# Shaping an antibody Fv against a Streptomyces DF family protein

The surface this antibody Fv covers is mostly loop, bordered by a little strand and helix. It belongs to a DF family (seleno)protein from an unclassified Streptomyces, possibly just one domain of it.

Target sequence: MNVEVLVIPDCPHSEPAAARVRQVLTELGLDDVEVSTRVITDQVQAERTGFTGSPTLLIDGHDPFTEPGRQAGLACRVYRTPDGFSGLPSPGQLRQALTSEPSQTRGDTRTGRVHEGKHGP

Starting Fv: VH: QVQLQESGAELVRPGASVKLSCKASGYTFTIYAMNWVKQRPGQGLEWIGNILPLSGATNYNQKFKDKATLTVDKSSNTAYIQLSSPTSEDSAVYYCTRGMSVFKYWGQGTTLTVSA VL: DIQLTQSPALMSASPGEKVTMTCSASSSVVFIYWYQQKPRSSPKPWIYLPPGPISGVPARFSGSGSGTSYSLTISSMEAEDAATYYCQQSSSLTRTFGGGTKLELK

Predicted starting complex, target first:
Amino acid sequence: MNVEVLVIPDCPHSEPAAARVRQVLTELGLDDVEVSTRVITDQVQAERTGFTGSPTLLIDGHDPFTEPGRQAGLACRVYRTPDGFSGLPSPGQLRQALTSEPSQTRGDTRTGRVHEGKHGP
Amino acid sequence: QVQLQESGAELVRPGASVKLSCKASGYTFTIYAMNWVKQRPGQGLEWIGNILPLSGATNYNQKFKDKATLTVDKSSNTAYIQLSSPTSEDSAVYYCTRGMSVFKYWGQGTTLTVSA
Amino acid sequence: DIQLTQSPALMSASPGEKVTMTCSASSSVVFIYWYQQKPRSSPKPWIYLPPGPISGVPARFSGSGSGTSYSLTISSMEAEDAATYYCQQSSSLTRTFGGGTKLELK
Repeated sequence: MNVEVLVIPDCPHSEPAAARVRQVLTELGLDDVEVSTRVITDQVQAERTGFTGSPTLLIDGHDPFTEPGRQAGLACRVYRTPDGFSGLPSPGQLRQALTSEPSQTRGDTRTGRVHEGKHGP
Repeated sequence: QVQLQESGAELVRPGASVKLSCKASGYTFTIYAMNWVKQRPGQGLEWIGNILPLSGATNYNQKFKDKATLTVDKSSNTAYIQLSSPTSEDSAVYYCTRGMSVFKYWGQGTTLTVSA
Repeated sequence: DIQLTQSPALMSASPGEKVTMTCSASSSVVFIYWYQQKPRSSPKPWIYLPPGPISGVPARFSGSGSGTSYSLTISSMEAEDAATYYCQQSSSLTRTFGGGTKLELK
């Protein structure tokens, strides 16, 4: 598993995002997973990496929090969390993302996963 | 030490295009967006736009899209704002400021006066 | 574009008074950056929300809010706090400032 945290320069969430990801990895017993930070400095780089705002999390090159209609760009990213809008995914959202299979379309098909505690509203 | 040195005060007649400069030092110029901010006497701050120096990509406040053109010269670490067809409404202090999210470093400001 | 509305536009306070000013966003943002500007000077970064005042800002300054509603509070006004305060957002490609709150010493 490869985890990257993509940020713009001067992002106040750069270190807190990486720290939260590492904390969740430790809670999952995945202490061997390295978390890297990559700084996105221009629009071409944002488009190439699928960066839709700071921070963006890539798990094996894939953004688990993709939203329809979001454009690649150098701005702060707003996450919809159970506690309201935030600049970071919640720990529960990160746990779900780090334990889920990559490449599956989540928004269109429910799989009946109940034990991990992630249900629709 | 990060420094943003702006060009000196300008006095221009209406319609005479003007180009203001902001020379950056103390950091890698291509990493951070350069922003331009307008402040009329006794008025608030208006974000004009920014430029990403590596690609030259720009984002403009719609209000200034037909007024301002942002460019950079990477070889001299200098950002520019060009104001087309200046009017008295363009008389203001123009700041350059570095930042992708927070505007941490500011130039000293350039006063532009557009005479009637 | 995200519009920021600051209120009040002008206020005054005596030394020791509590001061509160607001910044309302037309849609949700994740950071509000506050700047202090004194006459004939460039704006200075003052408060990042979250988490709060930046290093070197007096402890009497605090910020609060989330989503669309944010505030800056001075727990006890001092003469040096007289300035204009601006809020700013970078949650969209178009950055915007609030109209400012001018704080005067009474």

All structures and effects on binding here are computed predictions, not measurements. Binder residues carry H: (heavy chain) or L: (light chain), target residues have no prefix, and numbering is sequential along each chain. Each design is built on and compared with the template, the best sequence so far.

## 1. Position H:52

When you put H:Leu52→Tyr into the binder, predicted affinity rises sharply. The starting Fv has no dependable placement on the target, whereas this design docks with the CDR-H2 tyrosine against Asp42, Gln43 and Leu74. A broad ring with a polar tip probably suits this partly polar, partly greasy patch. This design becomes the template.

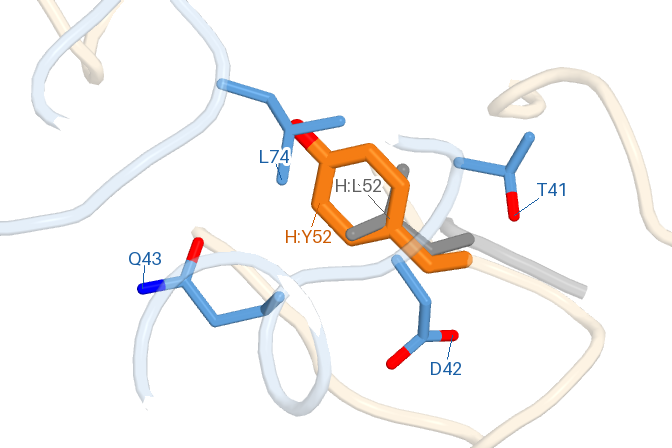
H:Leu52→Tyr near Thr41, Asp42, Gln43 and Leu74, with the old side chain gray, the new one orange and target residues blue. Throughout, dashed lines are the polar contacts of just the one model drawn; some don't hold up in repeat predictions, and the text doesn't count them.

## 2. Position H:55

H:Ser55→Tyr is evaluated for binding, and the computed call is strongly unfavorable. The CDR-H2 serine hydrogen-bonds to Asp42 through both backbone and side chain. With tyrosine the complex no longer settles, perhaps because the ring is too bulky for such a close polar contact.

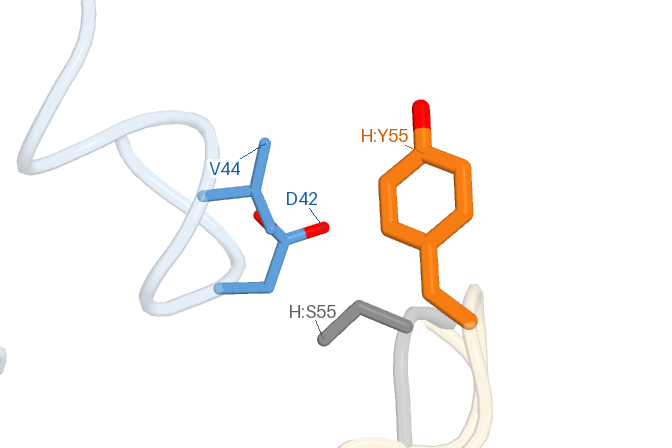
H:Ser55→Tyr with Asp42 and Val44.

## 3. Positions H:54 and L:95

For H:Leu54→Arg + L:Arg95→Trp, predicted binding is much lower. H:Leu54 only grazes Asp42, but L:Arg95 in CDR-L3 hydrogen-bonds to the Leu74 backbone. No clear docking remains. Losing arginine's long, flexible donor is a plausible cause, though the changes are not tested separately.

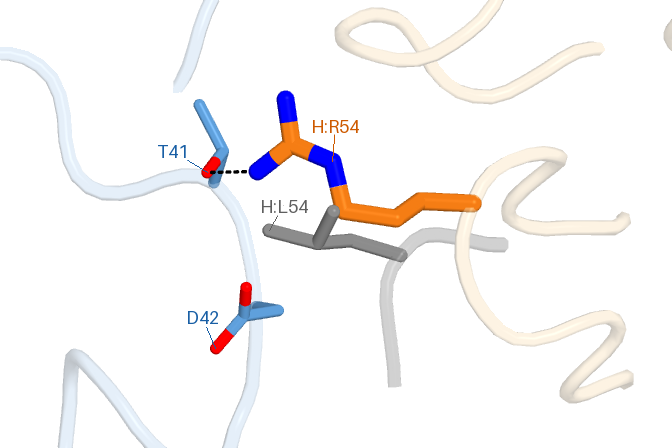
H:Leu54→Arg with Thr41 and Asp42.

## 4. Positions L:31, L:48, L:91 and L:92

With L:Phe31→Leu + L:Tyr48→Phe + L:Ser91→Thr + L:Ser92→Asn, expected affinity falls steeply. In the template, CDR-L1's L:Phe31 rests on Pro12, His13 and Cys76, framework L:Tyr48 meets Pro12, and the CDR-L3 serines skim the loop around Ala75. The design finds no reliable placement. Altered aromatic packing at Pro12 may contribute, but no single change can be blamed.

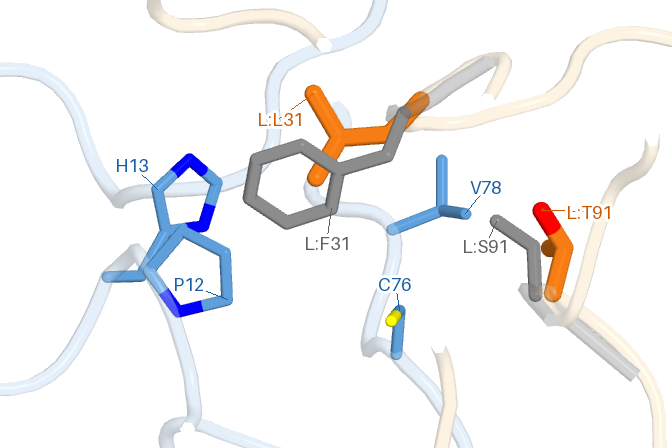
L:Phe31→Leu + L:Ser91→Thr, overlaid on the template's pose, with Pro12, His13, Cys76 and Val78.

## 5. Positions H:33 and H:54

The computed call on H:Ala33→Phe + H:Leu54→Lys is favorable. The CDR-H1 alanine makes no lasting contact, while phenylalanine reaches Ile8, Thr41 and Leu74, apparently filling a largely nonpolar space. H:Lys54 holds no steady contact, though its share in the gain is unknown.

The binder also shifts. H:Tyr52 trades Asp42 and Leu74 for Val39 and Thr41, H:Tyr32 gains Asp10, and H:Ser55 loses its backbone bond to Asp42. Both changes enter the template.

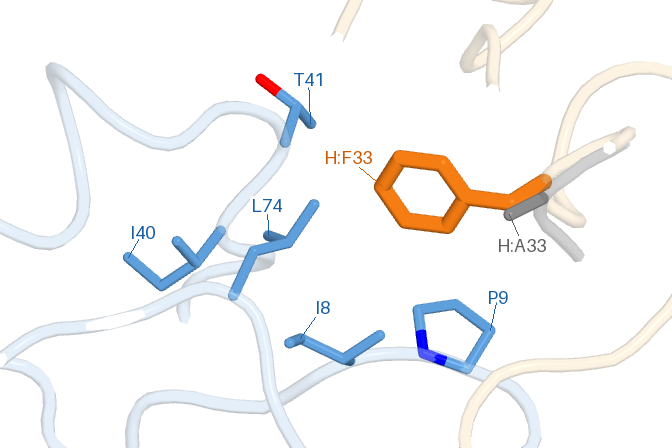
H:Ala33→Phe, with the old binder overlaid on the new pose, near Ile8, Pro9, Ile40, Thr41 and Leu74.

## 6. Positions H:31 and H:32

For H:Ile31→Val + H:Tyr32→Leu, modelled binding is far lower. In CDR-H1, valine brushes Pro9 as isoleucine does, and leucine keeps tyrosine's contacts with Pro9 and Asp10. Elsewhere, H:Met100 leaves Cys76. These contacts do not explain so large a drop.

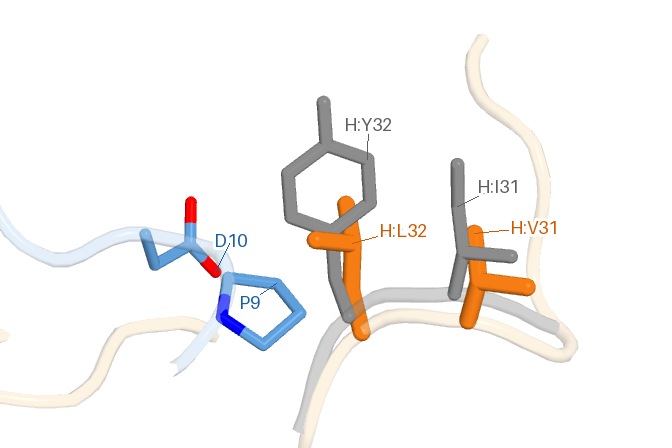
H:Ile31→Val + H:Tyr32→Leu with Pro9 and Asp10.

## 7. Positions H:52, L:90, L:93 and L:95

When you put H:Tyr52→Ser + L:Ser90→Thr + L:Leu93→Ile + L:Arg95→Lys into the binder, predicted affinity plunges. The template has H:Tyr52 on Val39 and Thr41, L:Ser90 lightly against Ala75 and Cys76, L:Leu93 on Gln43, and L:Arg95 bonded to the Leu74 backbone. Docking becomes uncertain. Serine cannot cover the ring's area and lysine may not reproduce arginine's bond, so either could matter.

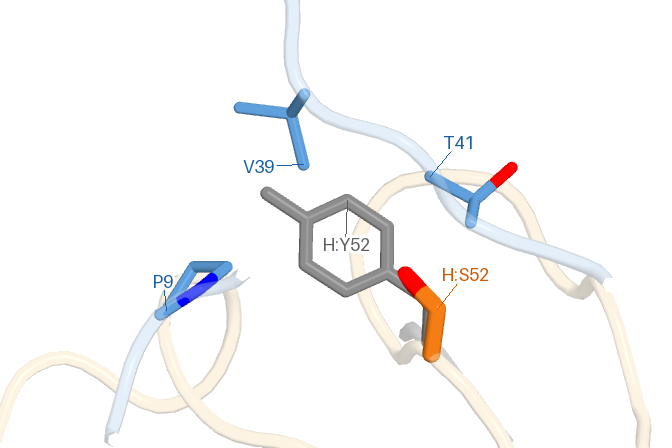
H:Tyr52→Ser, overlaid on the template's pose, with Pro9, Val39 and Thr41.

## 8. Positions H:59 and L:93

H:Asn59→Ser + L:Leu93→Asn receives an unfavorable computed call. H:Asn59 in CDR-H2 hydrogen-bonds to the backbones of Thr41 and Gln43 and lies against Asp42 and Leu74. Serine, probably too short, keeps none of this. L:Asn93 exchanges leucine's Gln43 contact for a bond to the Leu74 backbone, which seems not to compensate. H:Phe33 also slips from Ile8 to Pro9, and H:Tyr52 leaves Val39.

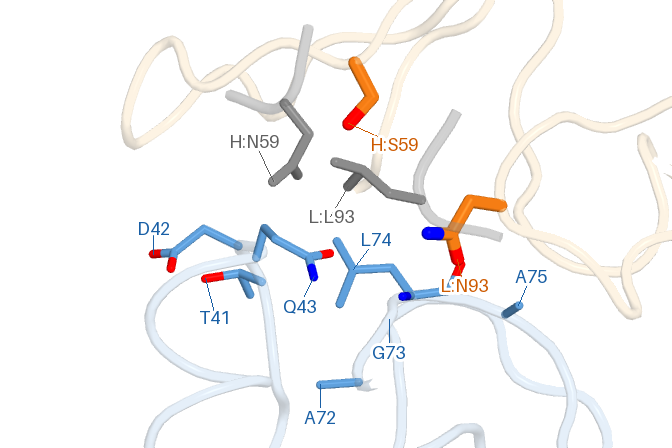
H:Asn59→Ser + L:Leu93→Asn with Thr41, Asp42, Gln43 and Leu74.

## 9. Position H:52

For H:Tyr52→Asn, expected binding is much lower. Tyrosine covers Val39 and Thr41, and with asparagine the Fv has no well-defined position. This change stands alone, so it suggests that a small polar group cannot replace the ring's packing surface.

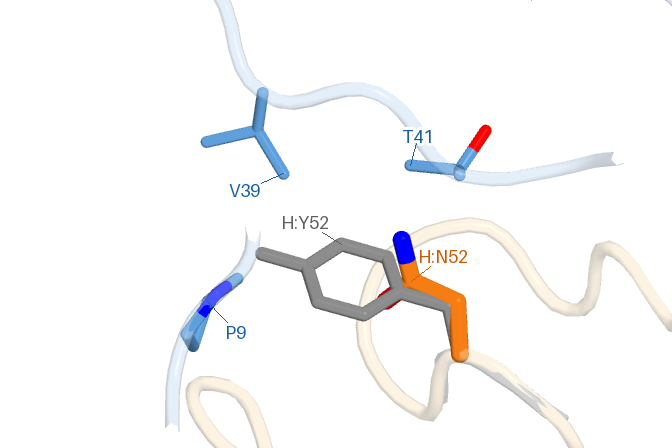
H:Tyr52→Asn, overlaid on the template's pose, with Pro9, Val39 and Thr41.

## 10. Positions H:32 and H:99

With H:Tyr32→Trp + H:Gly99→Ser, predicted affinity falls heavily. Tryptophan keeps Pro9 but loses Asp10, while the CDR-H3 serine hydrogen-bonds to Asp10, which glycine only brushes. Further off, H:Ala57 leaves Thr41, and H:Asn59 loses Leu74 and its Gln43 bond. Extra bulk near Asp10 may pry CDR-H2 away, outweighing the new bond.

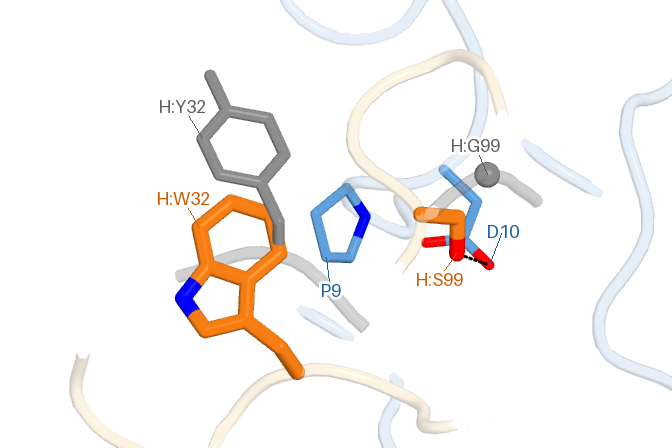
H:Tyr32→Trp + H:Gly99→Ser with Pro9 and Asp10.

## 11. Positions H:55, H:100, L:52 and L:90

H:Ser55→Asp + H:Met100→Ala + L:Gly52→Ala + L:Ser90→Gly is evaluated, and the computed call is favorable. H:Asp55 hydrogen-bonds to Thr41, which serine only grazes. In CDR-L2, L:Ala52 meets Pro12 and His13, where glycine has no steady contact. H:Ala100 keeps Ile8 but gives up methionine's contacts with Asp10, Cys11, Leu74 and Cys76, and L:Gly90 remains peripheral.

Contacts near Leu74 and Cys76 thin out, while H:Phe33 gains Pro9, H:Val102 gains Pro12 and H:Lys104 gains Asp10. Trimming CDR-H3 may let the Asp10 loop sit closer, although no change is isolated. All four join the template.

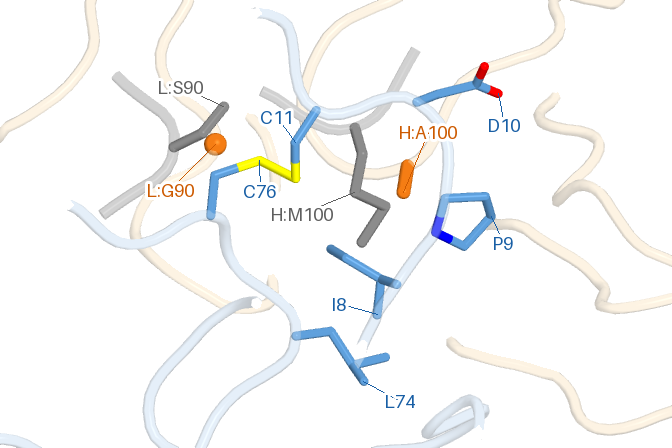
H:Met100→Ala + L:Ser90→Gly with Ile8, Asp10, Cys11, Leu74 and Cys76.

## 12. Position L:51

For L:Pro51→Leu, modelled binding is lower. The proline's backbone hydrogen-bonds to His13. Leucine instead lies against Pro12, His13, Phe85 and Ser86, and its neighbors reach Val78 and Phe85. However, the His13 bonds from both L:50 and L:51 disappear, and L:Phe31 leaves His13 too. Proline's rigidity probably shapes CDR-L2 for those bonds, which seem worth more than the added nonpolar contact.

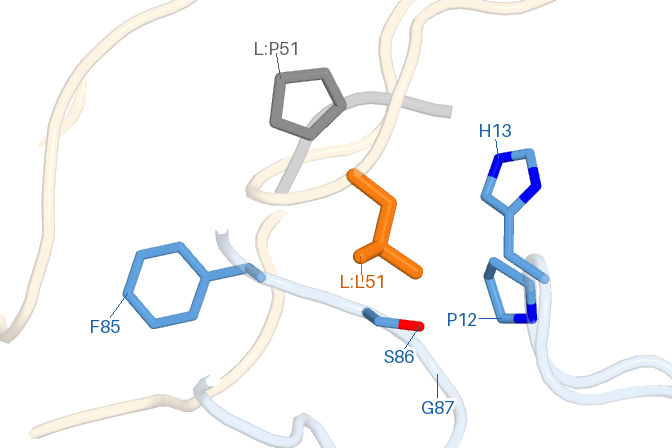
L:Pro51→Leu, with the old binder overlaid on the new pose, near Pro12, His13, Phe85 and Ser86.

## 13. Positions H:32, H:52, H:59 and L:48

When you put H:Tyr32→Asp + H:Tyr52→Met + H:Asn59→Gln + L:Tyr48→Asn into the binder, expected affinity drops sharply. These changes strip the rings from Pro9 and Asp10, from Val39 and Thr41, and from Pro12, and lengthen the amide that bonds to the Thr41 and Gln43 backbones. No trustworthy complex emerges. H:Asp32 may also repel Asp10, but the causes cannot be separated.

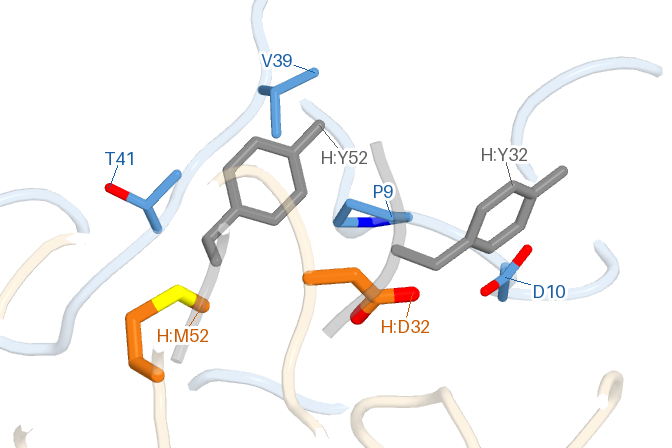
H:Tyr32→Asp + H:Tyr52→Met with Pro9, Asp10, Val39 and Thr41.

## 14. Positions H:32, H:52, H:99 and L:31

The computed call on H:Tyr32→Leu + H:Tyr52→Asp + H:Gly99→Ser + L:Phe31→Tyr is strongly unfavorable. The heavy chain loses its rings at Pro9 and Val39 and gains a side chain beside Asp10. L:Phe31, which spans His13, Cys76, Arg77 and Val78, acquires a hydroxyl. The Fv fails to settle. Replacing H:Tyr52 could be enough, so little is learned about that hydroxyl.

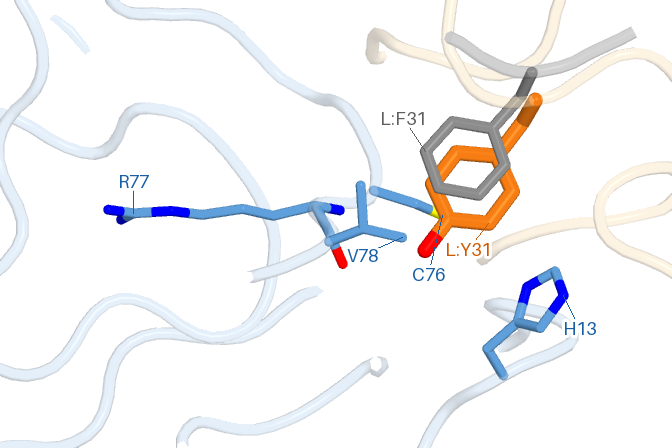
L:Phe31→Tyr, overlaid on the template's pose, with His13, Cys76, Arg77 and Val78.

## 15. Positions H:52 and L:51

For H:Tyr52→Leu + L:Pro51→Glu, predicted binding is far lower. Leucine loses Val39 and only skims Thr41, Asp42 and Leu74. Glutamate gives up the His13 bond for faint contact with Arg20 and Leu88. The binder moves, pulling H:Phe33 off Ile8, Pro9 and Thr41. New contacts, including a salt bridge from H:Lys54 to Asp42, apparently cannot offset disturbing both anchors.

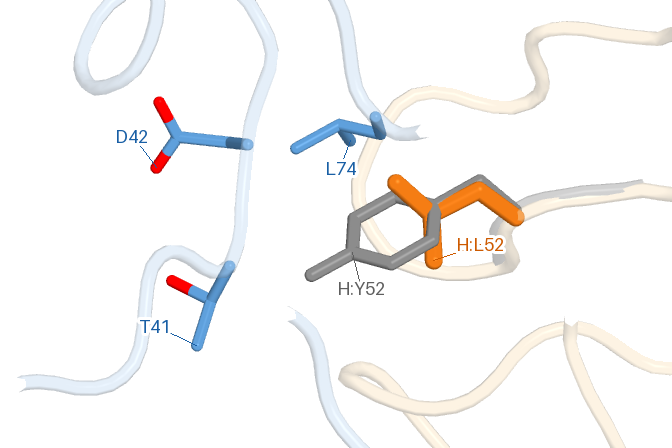
H:Tyr52→Leu, with the old binder overlaid on the new pose, near Thr41, Asp42 and Leu74.

## What the target wants

The best overall is design 11, which has a confidently modelled interface and is predicted to bind far better than the start. It carries H:Ala33→Phe + H:Leu52→Tyr + H:Leu54→Lys + H:Ser55→Asp + H:Met100→Ala + L:Gly52→Ala + L:Ser90→Gly.

Final Fv: VH: QVQLQESGAELVRPGASVKLSCKASGYTFTIYFMNWVKQRPGQGLEWIGNIYPKDGATNYNQKFKDKATLTVDKSSNTAYIQLSSPTSEDSAVYYCTRGASVFKYWGQGTTLTVSA VL: DIQLTQSPALMSASPGEKVTMTCSASSSVVFIYWYQQKPRSSPKPWIYLPPAPISGVPARFSGSGSGTSYSLTISSMEAEDAATYYCQQGSSLTRTFGGGTKLELK

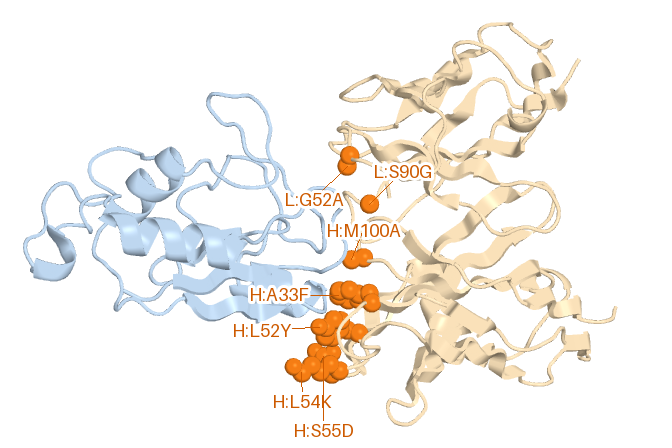
The final complex, with the target pale blue, the binder pale orange and side chains that differ from the start as orange spheres.

The predictions favor aromatic rings on the target's exposed nonpolar surfaces. H:Tyr52 on Val39 and Thr41 has the clearest support. Evidence from combined changes points to H:Phe33 on Ile8, Pro9 and Thr41, H:Tyr32 on Pro9 and Asp10, L:Tyr48 on Pro12, and L:Phe31 across His13 and Cys76 to Val78.

They also favor well-placed polar groups: compact H:Asp55 at Thr41, H:Asn59 at the Thr41 and Gln43 backbones, L:Arg95 at the Leu74 backbone, and the backbone of L:Pro50 and L:Pro51 at His13. H:Arg98, never varied, forms a salt bridge with Asp10. Small residues at H:99, H:100 and L:52 appear to suit the loop from Ile8 to His13.

The computed results argue against removing the ring at H:52, placing a bulky one at H:55, replacing L:Pro51, or gaining new contacts at the expense of existing backbone hydrogen bonds.